Scientist: What surface does this minibinder cover? Its target is an HTH lysR-type domain-containing protein from Enterobacteriaceae.

Target sequence: MTTSRLHSLDIRLLRAFAVVAEENNISRAAQRLFISQPPLTRHIRHLEAQLGVTLFQRHSKGLILTDAGREVLEMIQPLLVLQNARWRH

Starting binder: HEEEEEEDDDDDDDEDEGEEGEEEEYRRYKRNAKSLLKVLTELAIYLIEQLIEEAADGDDPEEVLEAILEILKTLDKIKERLLKRLQQQ

This is the structural model for those sequences.
Amino acid sequence: MTTSRLHSLDIRLLRAFAVVAEENNISRAAQRLFISQPPLTRHIRHLEAQLGVTLFQRHSKGLILTDAGREVLEMIQPLLVLQNARWRH
Amino acid sequence: HEEEEEEDDDDDDDEDEGEEGEEEEYRRYKRNAKSLLKVLTELAIYLIEQLIEEAADGDDPEEVLEAILEILKTLDKIKERLLKRLQQQ
């Protein structure tokens, strides 16, 4: 599987996903990412469509990760850590 | 105890109910675990491809290799977790 769908996957979408997972809240995540909430929601939906899995589920007090979401988050951490250490600051 | 768990059964969506809830739940879990592992494997390949591109751009190859190995270890841990749950039922 050459993953032409995943080839168009944007690392920035993975970072946005990780921030939403940390905040459990779309509005706070959008503030950290310096974007508004509607595009962030679309980024998450786009990532879910590209992976073919649901990453978050609604809870009475906000968003929580699904089982798939937790596994995806764990998988992407080594890449995000390396990029944060080398390119952001 | 490593058996092929692929089943081509087309009548599992009938859910005439009754007392098949536990067996149906187990079949659904098994199907979902296979699907999730496949998606995570595809994601791991994508992440490794991105990391290899970073190494080609002159990044420190030791850090890139460590990140790749961590991704592979994470995938292996997830596989073990899923297999253990299937054995415990």
């Amino acid at each position: 599987m050459t993953t032409s769908r995943l080839h168009s996957l944007d690392i920035r979408l993975l970072r946005a996903f990780a921030v939403v997972a940390e905040e459990n809240n779309i509005s706070r995540a959008a503030q950290r990412l310096f974007i508004s909430q509607p595009p962030l929601t679309r980024h998450i939906r786009h990532l879910e469509a590209q992976l073919g899995v649901t990453l978050f589920q609604r809870h009475s007090k906000g968003l929580i990760l699904t089982d798939a979401g937790r596994e995806v988050l764990e998988m992407i951490q080594p890449l995000l850590v390396l990029q944060n250490a080398r390119w952001r600051h | 105890h490593e058996e092929e768990e692929e089943e081509d059964d087309d009548d599992d969506d009938d859910e005439d109910e009754g007392e098949e809830g536990e067996e149906e739940e187990y079949r659904r879990y098994k199907r979902n675990a296979k699907s999730l592992l496949k998606v995570l494997t595809e994601l791991a390949i994508y992440l490794i491809e991105q990391l290899i591109e970073e190494a080609a751009d002159g990044d420190d190859p030791e850090e890139v290799l460590e990140a790749i190995l961590e991704i592979l270890k994470t995938l292996d841990k997830i596989k073990e977790r899923l297999l253990k749950r299937l054995q415990q039922q």

Colleague: It covers a largely hydrophobic helical face, including target V72, M75, P78, L79 and L82, bordered by charged E71, E74 and R86. Two binder helices lie against it, and the first also reaches the target loop carrying L6 and L9. All structures and binding effects here are computed, not measured.

Scientist: The first trial is L51E/E63P. Binder L51 touches target L79, and binder E63 touches target L82. What happens?

Colleague: The pair is expected to reduce affinity greatly, and no reliable binding arrangement emerges. Charge beside a leucine or proline within a helix could each be responsible. The starting design remains the reference, meaning the best so far, on which each trial builds until another improves on it.

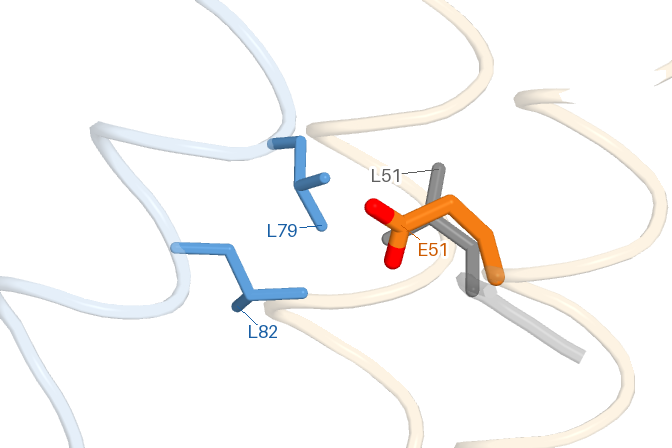
L51E is overlaid on the earlier pose near target L79 and L82, with the old side chain gray, the new orange and target residues blue. Each close-up shows one of several predicted models, with close polar atoms joined by dashes; the text follows the consensus of the predictions, so the two can differ.

Scientist: In E42D/T74S, binder E42 grazes target L6, while T74 meets target E74 and M75. What does shortening both do?

Colleague: Predicted affinity is about unchanged, so the reference stays. D42 rests against target R5 and L6, and S74 keeps both partners, suggesting that threonine's methyl group is dispensable.

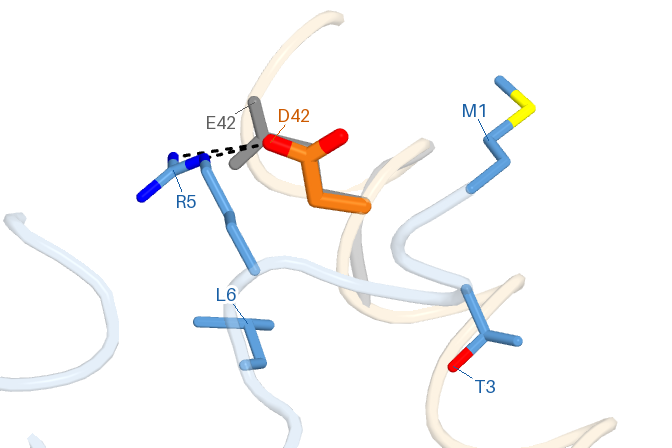
E42D is shown with target T3, R5 and L6.

Scientist: What about I71V, where the binder's isoleucine lies against target P78?

Colleague: That is expected to reduce affinity sharply. The binder can no longer be placed with confidence. Valine is only one carbon smaller, so close packing here may matter.

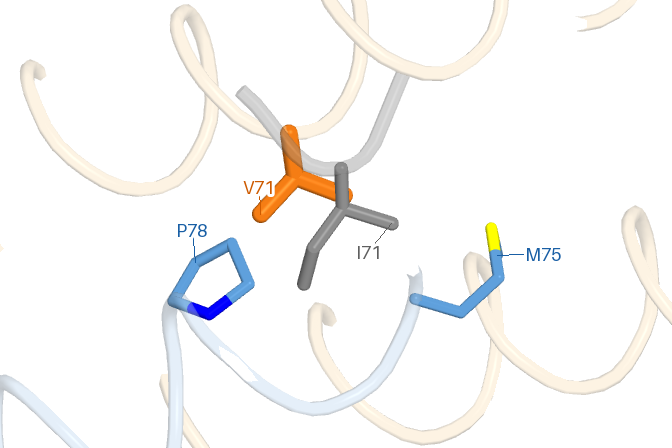
I71V is overlaid on the earlier pose beside target M75 and P78.

Scientist: Binder Q50 only brushes target I11 and L79. How does Q50E fare?

Colleague: A large reduction in affinity is expected, again without a dependable pose. Those hydrophobic neighbors probably accommodate a neutral amide more easily than a charge that needs water around it.

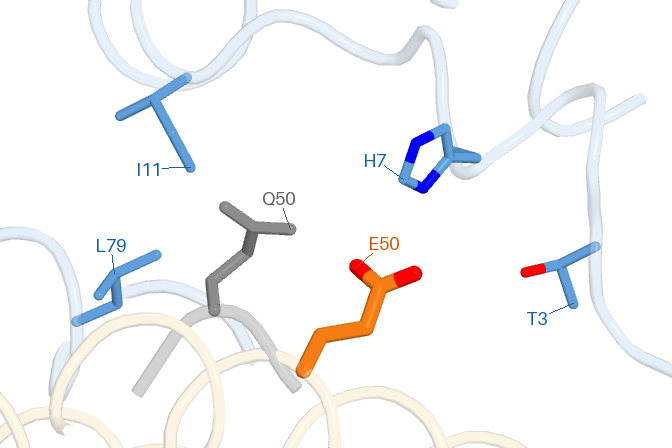
Q50E is overlaid on the earlier pose near target I11 and L79.

Scientist: E70W replaces a second-helix glutamate touching target P78. What follows?

Colleague: It is expected to reduce affinity. W70 still meets that proline and finds no new partner. The contacts do not explain the loss.

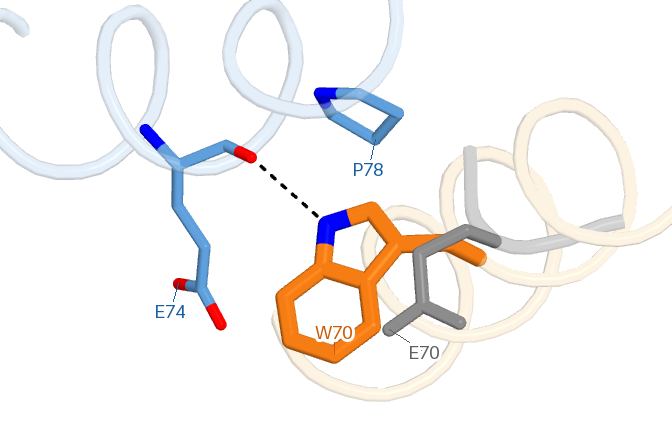
E70W appears beside target E74 and P78.

Scientist: In D14K/E63L, binder D14 is a loop residue without a steady partner, and E63 touches target L82. What is the result?

Colleague: Together they are expected to enhance affinity, and both enter the reference. L63 keeps target L82, while binder E42 and I45 gain target R5 and S4, respectively. Pairing two leucines plausibly helps, but neither mutation is tested alone.

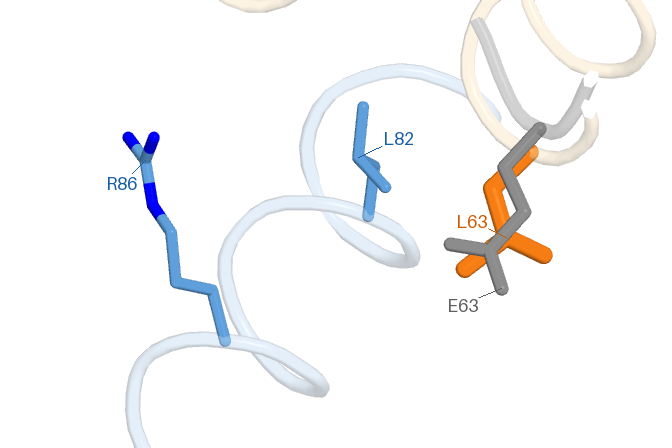
E63L is shown with target L82 and R86.

Scientist: Next is L43I/I45T/E49D/I71V. Binder L43 touches target L6 and V72, I45 meets target S4, E49 skims the target's N-terminus, and I71 meets target P78.

Colleague: This set is expected to reduce affinity substantially. I43 contacts target L51, V72 and M75, T45 and D49 have no steady partners, and V71 retains the proline. I71V is unfavorable alone, so it may account for part of the loss.

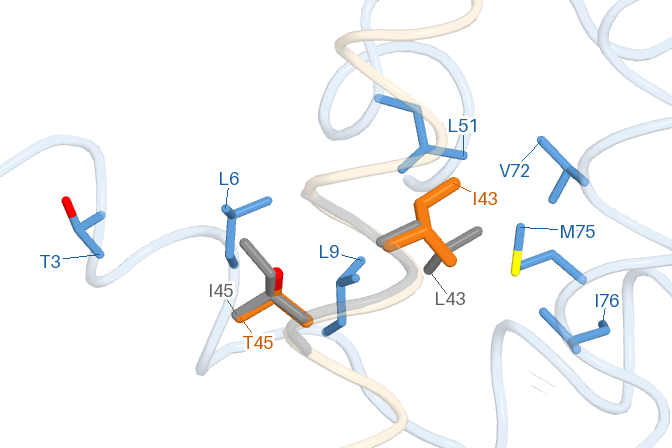
L43I and I45T appear with target L6, L51, V72 and M75.

Scientist: How about V39R/E42D/Y46W/E54G? Binder V39 touches target L51, and E42 pairs with target R5. Y46 contacts target L6 and L9, hydrogen bonding to the latter's backbone, while E54 bonds to target Q83 and R86.

Colleague: The combination is expected to enhance affinity and becomes the reference. W46 gives up the hydrogen bond but spans target L6, L9, D10, I11 and L14. R39 reaches target L51, G52 and V53, though it nears the like-charged target R5. D42 keeps the salt bridge, and G54 loses its predecessor's bonds. Tryptophan's broad ring may outweigh those costs, although this trial cannot separate the contributions.

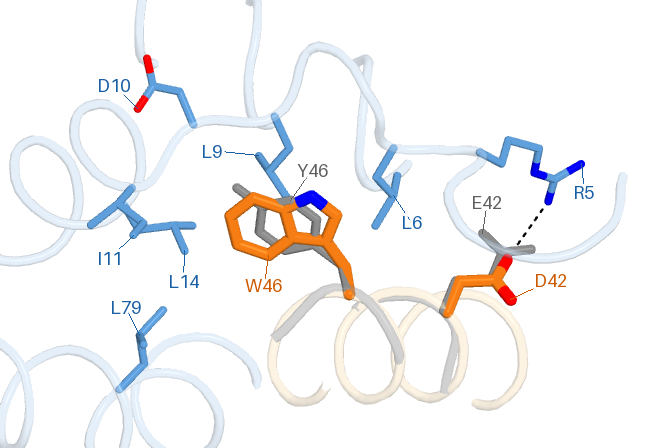
Y46W and E42D are shown with target R5, L6, L9, D10, I11 and L14.

Scientist: Binder K77 now makes only glancing contact with target E74. What does K77R do?

Colleague: Expected affinity hardly moves, and the lysine stays. R77 forms a salt bridge with target E74, but competition from water may leave little net benefit.

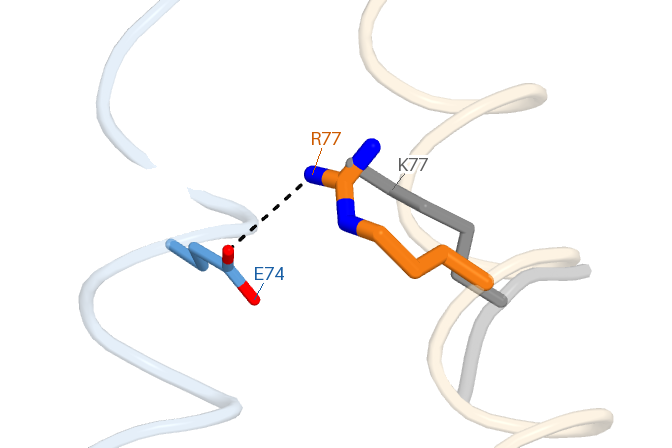
K77R appears beside target E74.

Scientist: Consider R39H/L40Y/D42E/A67E. Binder R39 covers target L51 through V53, L40 touches target V72 and M75, D42 pairs with target R5, and A67 meets target P78.

Colleague: These are expected to reduce affinity markedly. Y40 adds a hydrogen bond to target E71, but H39 keeps only target G52, E42 loses the salt bridge, and E67 puts charge against the proline. Several of those changes could contribute.

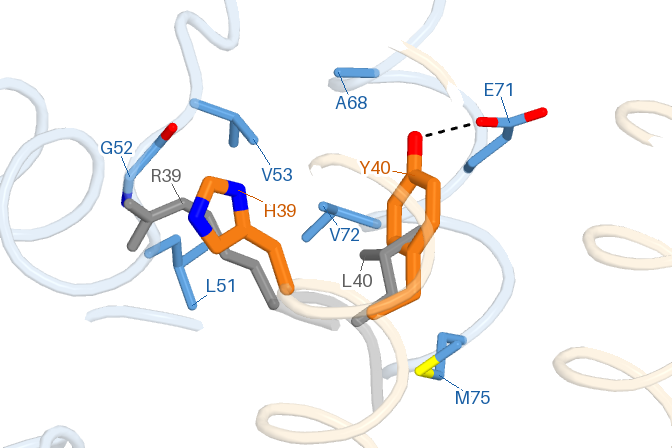
R39H and L40Y are shown with target G52, E71, V72 and M75.

Scientist: R39N/E49I replaces that same arginine, along with a glutamate that grazes target T3. How does it compare?

Colleague: Affinity is predicted to stay about level, so neither is kept. N39 touches target L51 and hydrogen bonds to its backbone and to target R5, while I49 has no steady partner. The new bonds may offset the lost packing.

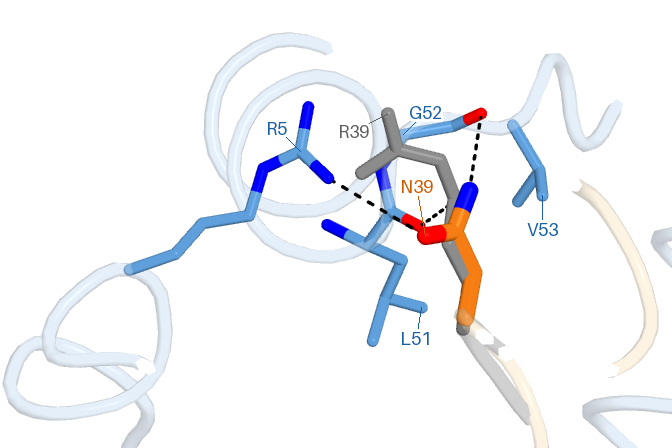
R39N appears with target R5, L51, G52 and V53.

Scientist: And L43V/D59E/K77E/I78A? Binder L43 contacts target L51, V72 and M75, D59 pairs with target R86, K77 brushes target E74, and I78 meets target E71.

Colleague: A steep reduction in affinity is expected. The binder shifts, V43 loses target V72, and E59 trades its salt bridge for contact with target W87. A78 keeps its partner, but E77 faces the negative target E74. Thinner packing and repulsion are both plausible causes.

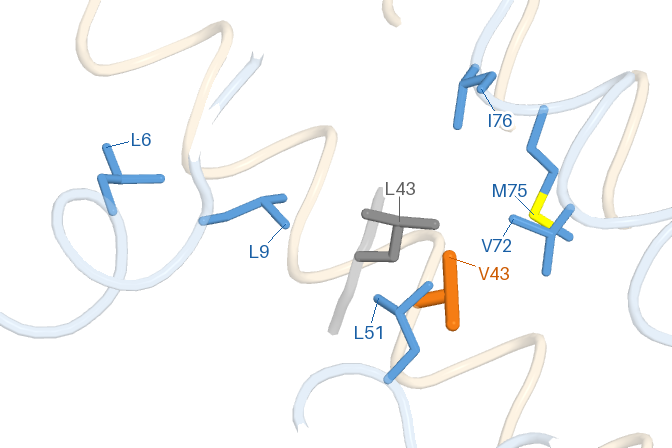
L43V is shown near target L51, V72 and M75.

Scientist: In K38E/W46F/I52K/D57N, only binder W46 starts with steady contacts, across the target patch from L6 to L14. What happens?

Colleague: The set is expected to reduce affinity. F46 retains only target L9 and I11. E38 gains a salt bridge to target R5, while K52 and N57 stay unengaged. The smaller ring's lesser coverage is a likely cause, though it is not isolated.

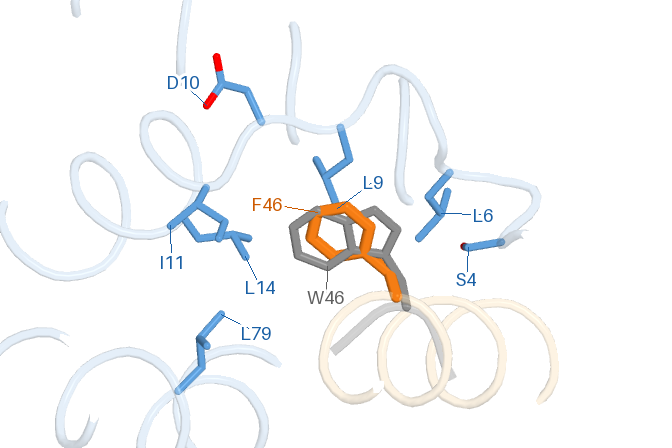
W46F appears with target L6, L9, D10, I11 and L14.

Scientist: D42R reverses the binder charge paired with target R5. What is the effect?

Colleague: Essentially no change in affinity is expected, and the reference stands. R42 only skims target R5 and L6, while binder R39 gains a hydrogen bond to the backbone of target G52. The salt bridge seems either minor or replaceable.

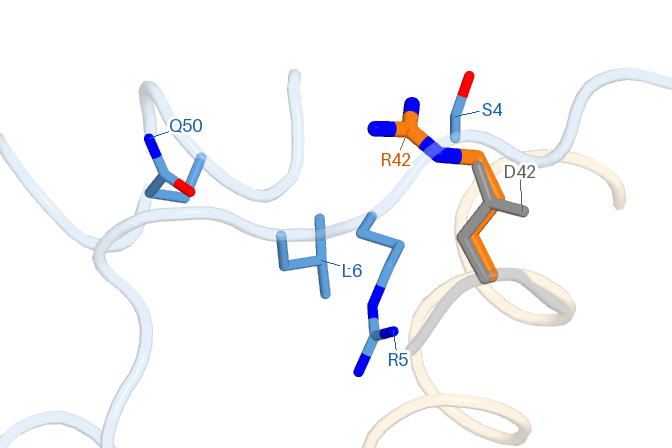
D42R is shown beside target R5 and L6.

Scientist: Then comes L43I/E49Y/L63V/I78L. Binder L43 sits against target L51, V72 and M75, E49 grazes target T3, L63 meets target L82, and I78 meets target E71.

Colleague: This is expected to reduce affinity severely, leaving no trustworthy pose to inspect. Even similar hydrophobic residues differ in branching, which might disturb the fit, but no single mutation can be blamed.

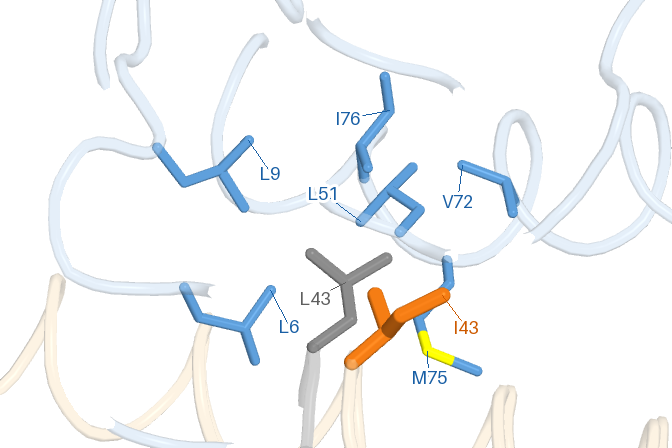
L43I appears with target L51, V72 and M75.

Scientist: L43F/L47I changes that leucine again, plus binder L47, which touches target M75, I76 and L79. How does it fare?

Colleague: Predicted affinity is greatly reduced. F43 reaches target L9, L14 and I76 while losing target M75, and I47 keeps its partners. However, binder W46 loses target I11, and binder Q50 loses target L79. The bulky ring may displace its neighbors, or isoleucine may suit the helix less well.

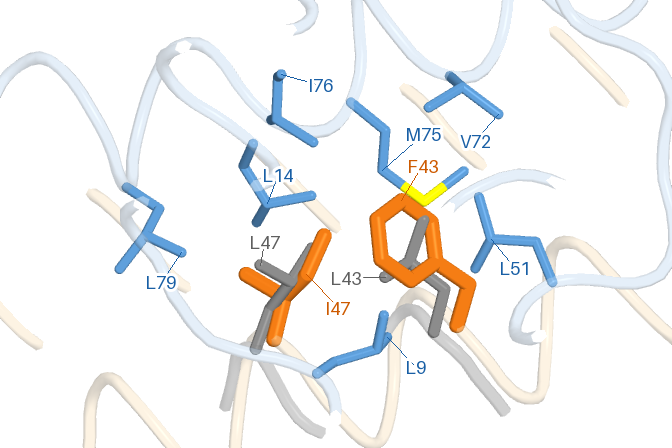
L43F and L47I are shown with target L9, L14, V72, I76 and L79.

Scientist: Binder Y29, in the first helix, has no lasting target contact. What about Y29R?

Colleague: It is expected to enhance affinity and joins the reference. R29 has no steady partner either, and binder L51 loses target L82, so the contacts leave the gain unexplained.

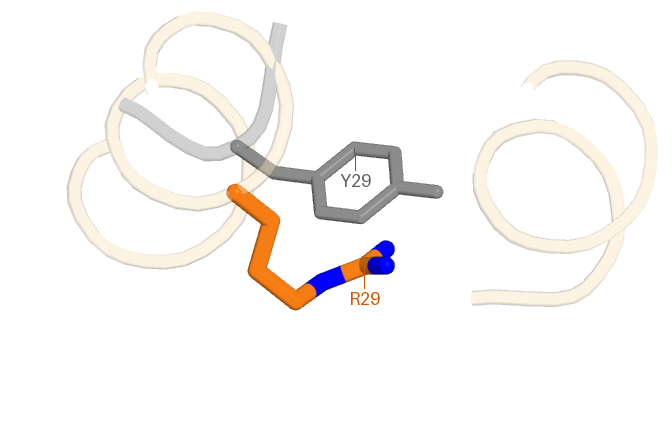
Y29R is shown with no target residue close enough to draw.

Scientist: Take L40M/G58S/A67V/I78R. Binder L40 touches target V72 and M75, loop residue G58 has no steady partner, A67 meets target P78, and I78 meets target E71.

Colleague: They are expected to reduce affinity strongly. R78 forms salt bridges with target E71 and E74, V67 adds target L82, and S58 brushes target R86. But M40 exchanges target M75 for E71, binder L47 and Q50 lose target L79, and binder D59 loses its salt bridge. The new charge pairs apparently cannot repay those losses.

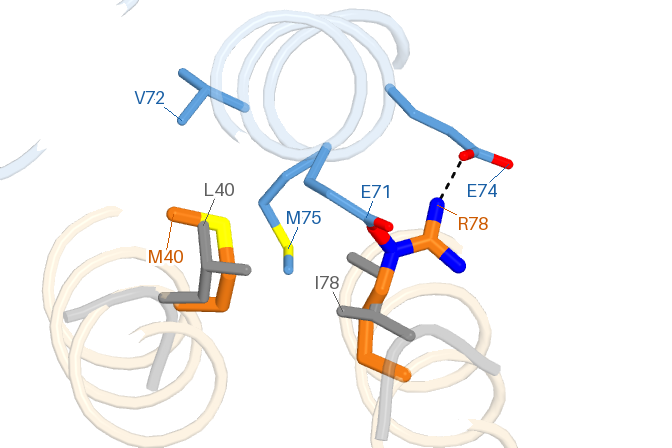
L40M and I78R appear with target E71, V72, E74 and M75.

Scientist: A67L/E70Q changes two binder residues resting on target P78. What results?

Colleague: Expected affinity is much the same, so neither is adopted. L67 extends to target V81 and L82, while Q70 loosens its contact with the proline. The effects may cancel.

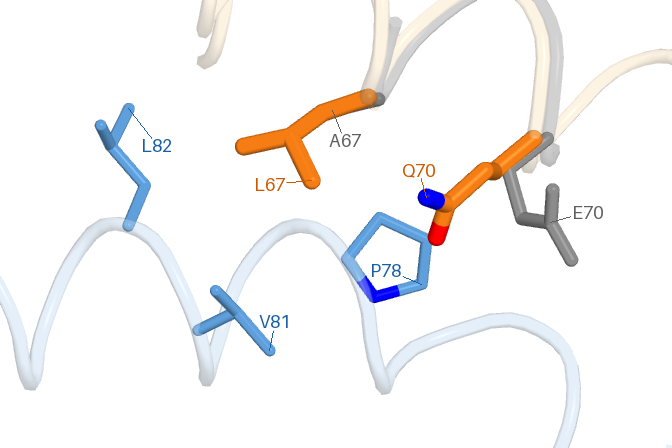
A67L and E70Q are shown with target P78, V81 and L82.

Scientist: Which design is best overall?

Colleague: The one carrying D14K/Y29R/V39R/E42D/Y46W/E54G/E63L. Together these are expected to enhance affinity greatly over the start, and the interface is predicted with confidence.

Its sequence is: HEEEEEEDDDDDDKEDEGEEGEEEEYRRRKRNAKSLLKRLTDLAIWLIEQLIEGAADGDDPELVLEAILEILKTLDKIKERLLKRLQQQ

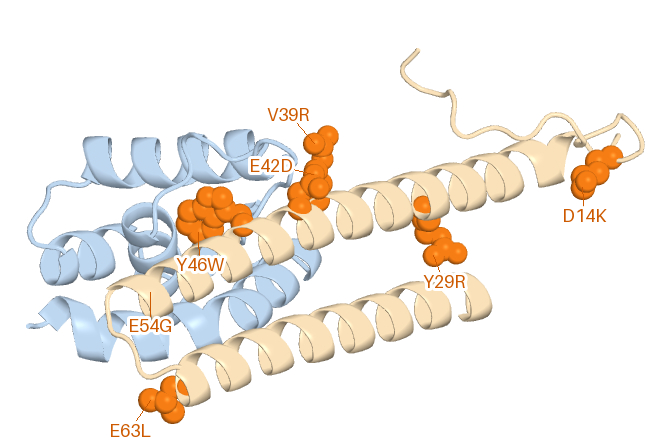
The final complex shows the target in pale blue and the binder in pale orange, with side chains changed from the start as orange spheres.

Scientist: So what does this target want from a binder?

Colleague: The predictions favor closely fitted hydrophobic side chains. On the binder's first helix, leucines at 40, 43, 47 and 51 cover the target face from V72 to L79, and a broad aromatic, W46, covers the target patch from L6 to L14. On the second, L63 meets target L82 and I71 meets target P78. At the edges, binder D59 pairs with target R86, and binder R81 with target E71 and E74. Binder positions 42, 74 and 77 allow some variation.

The predictions disfavor negative charge at binder position 50, valine at 71 and tryptophan at 70. Every replacement of binder L40, L43 or I78 accompanies a large predicted loss, though always alongside other mutations. Overall, they favor preserving the central hydrophobic fit over adding salt bridges or bulk at its expense.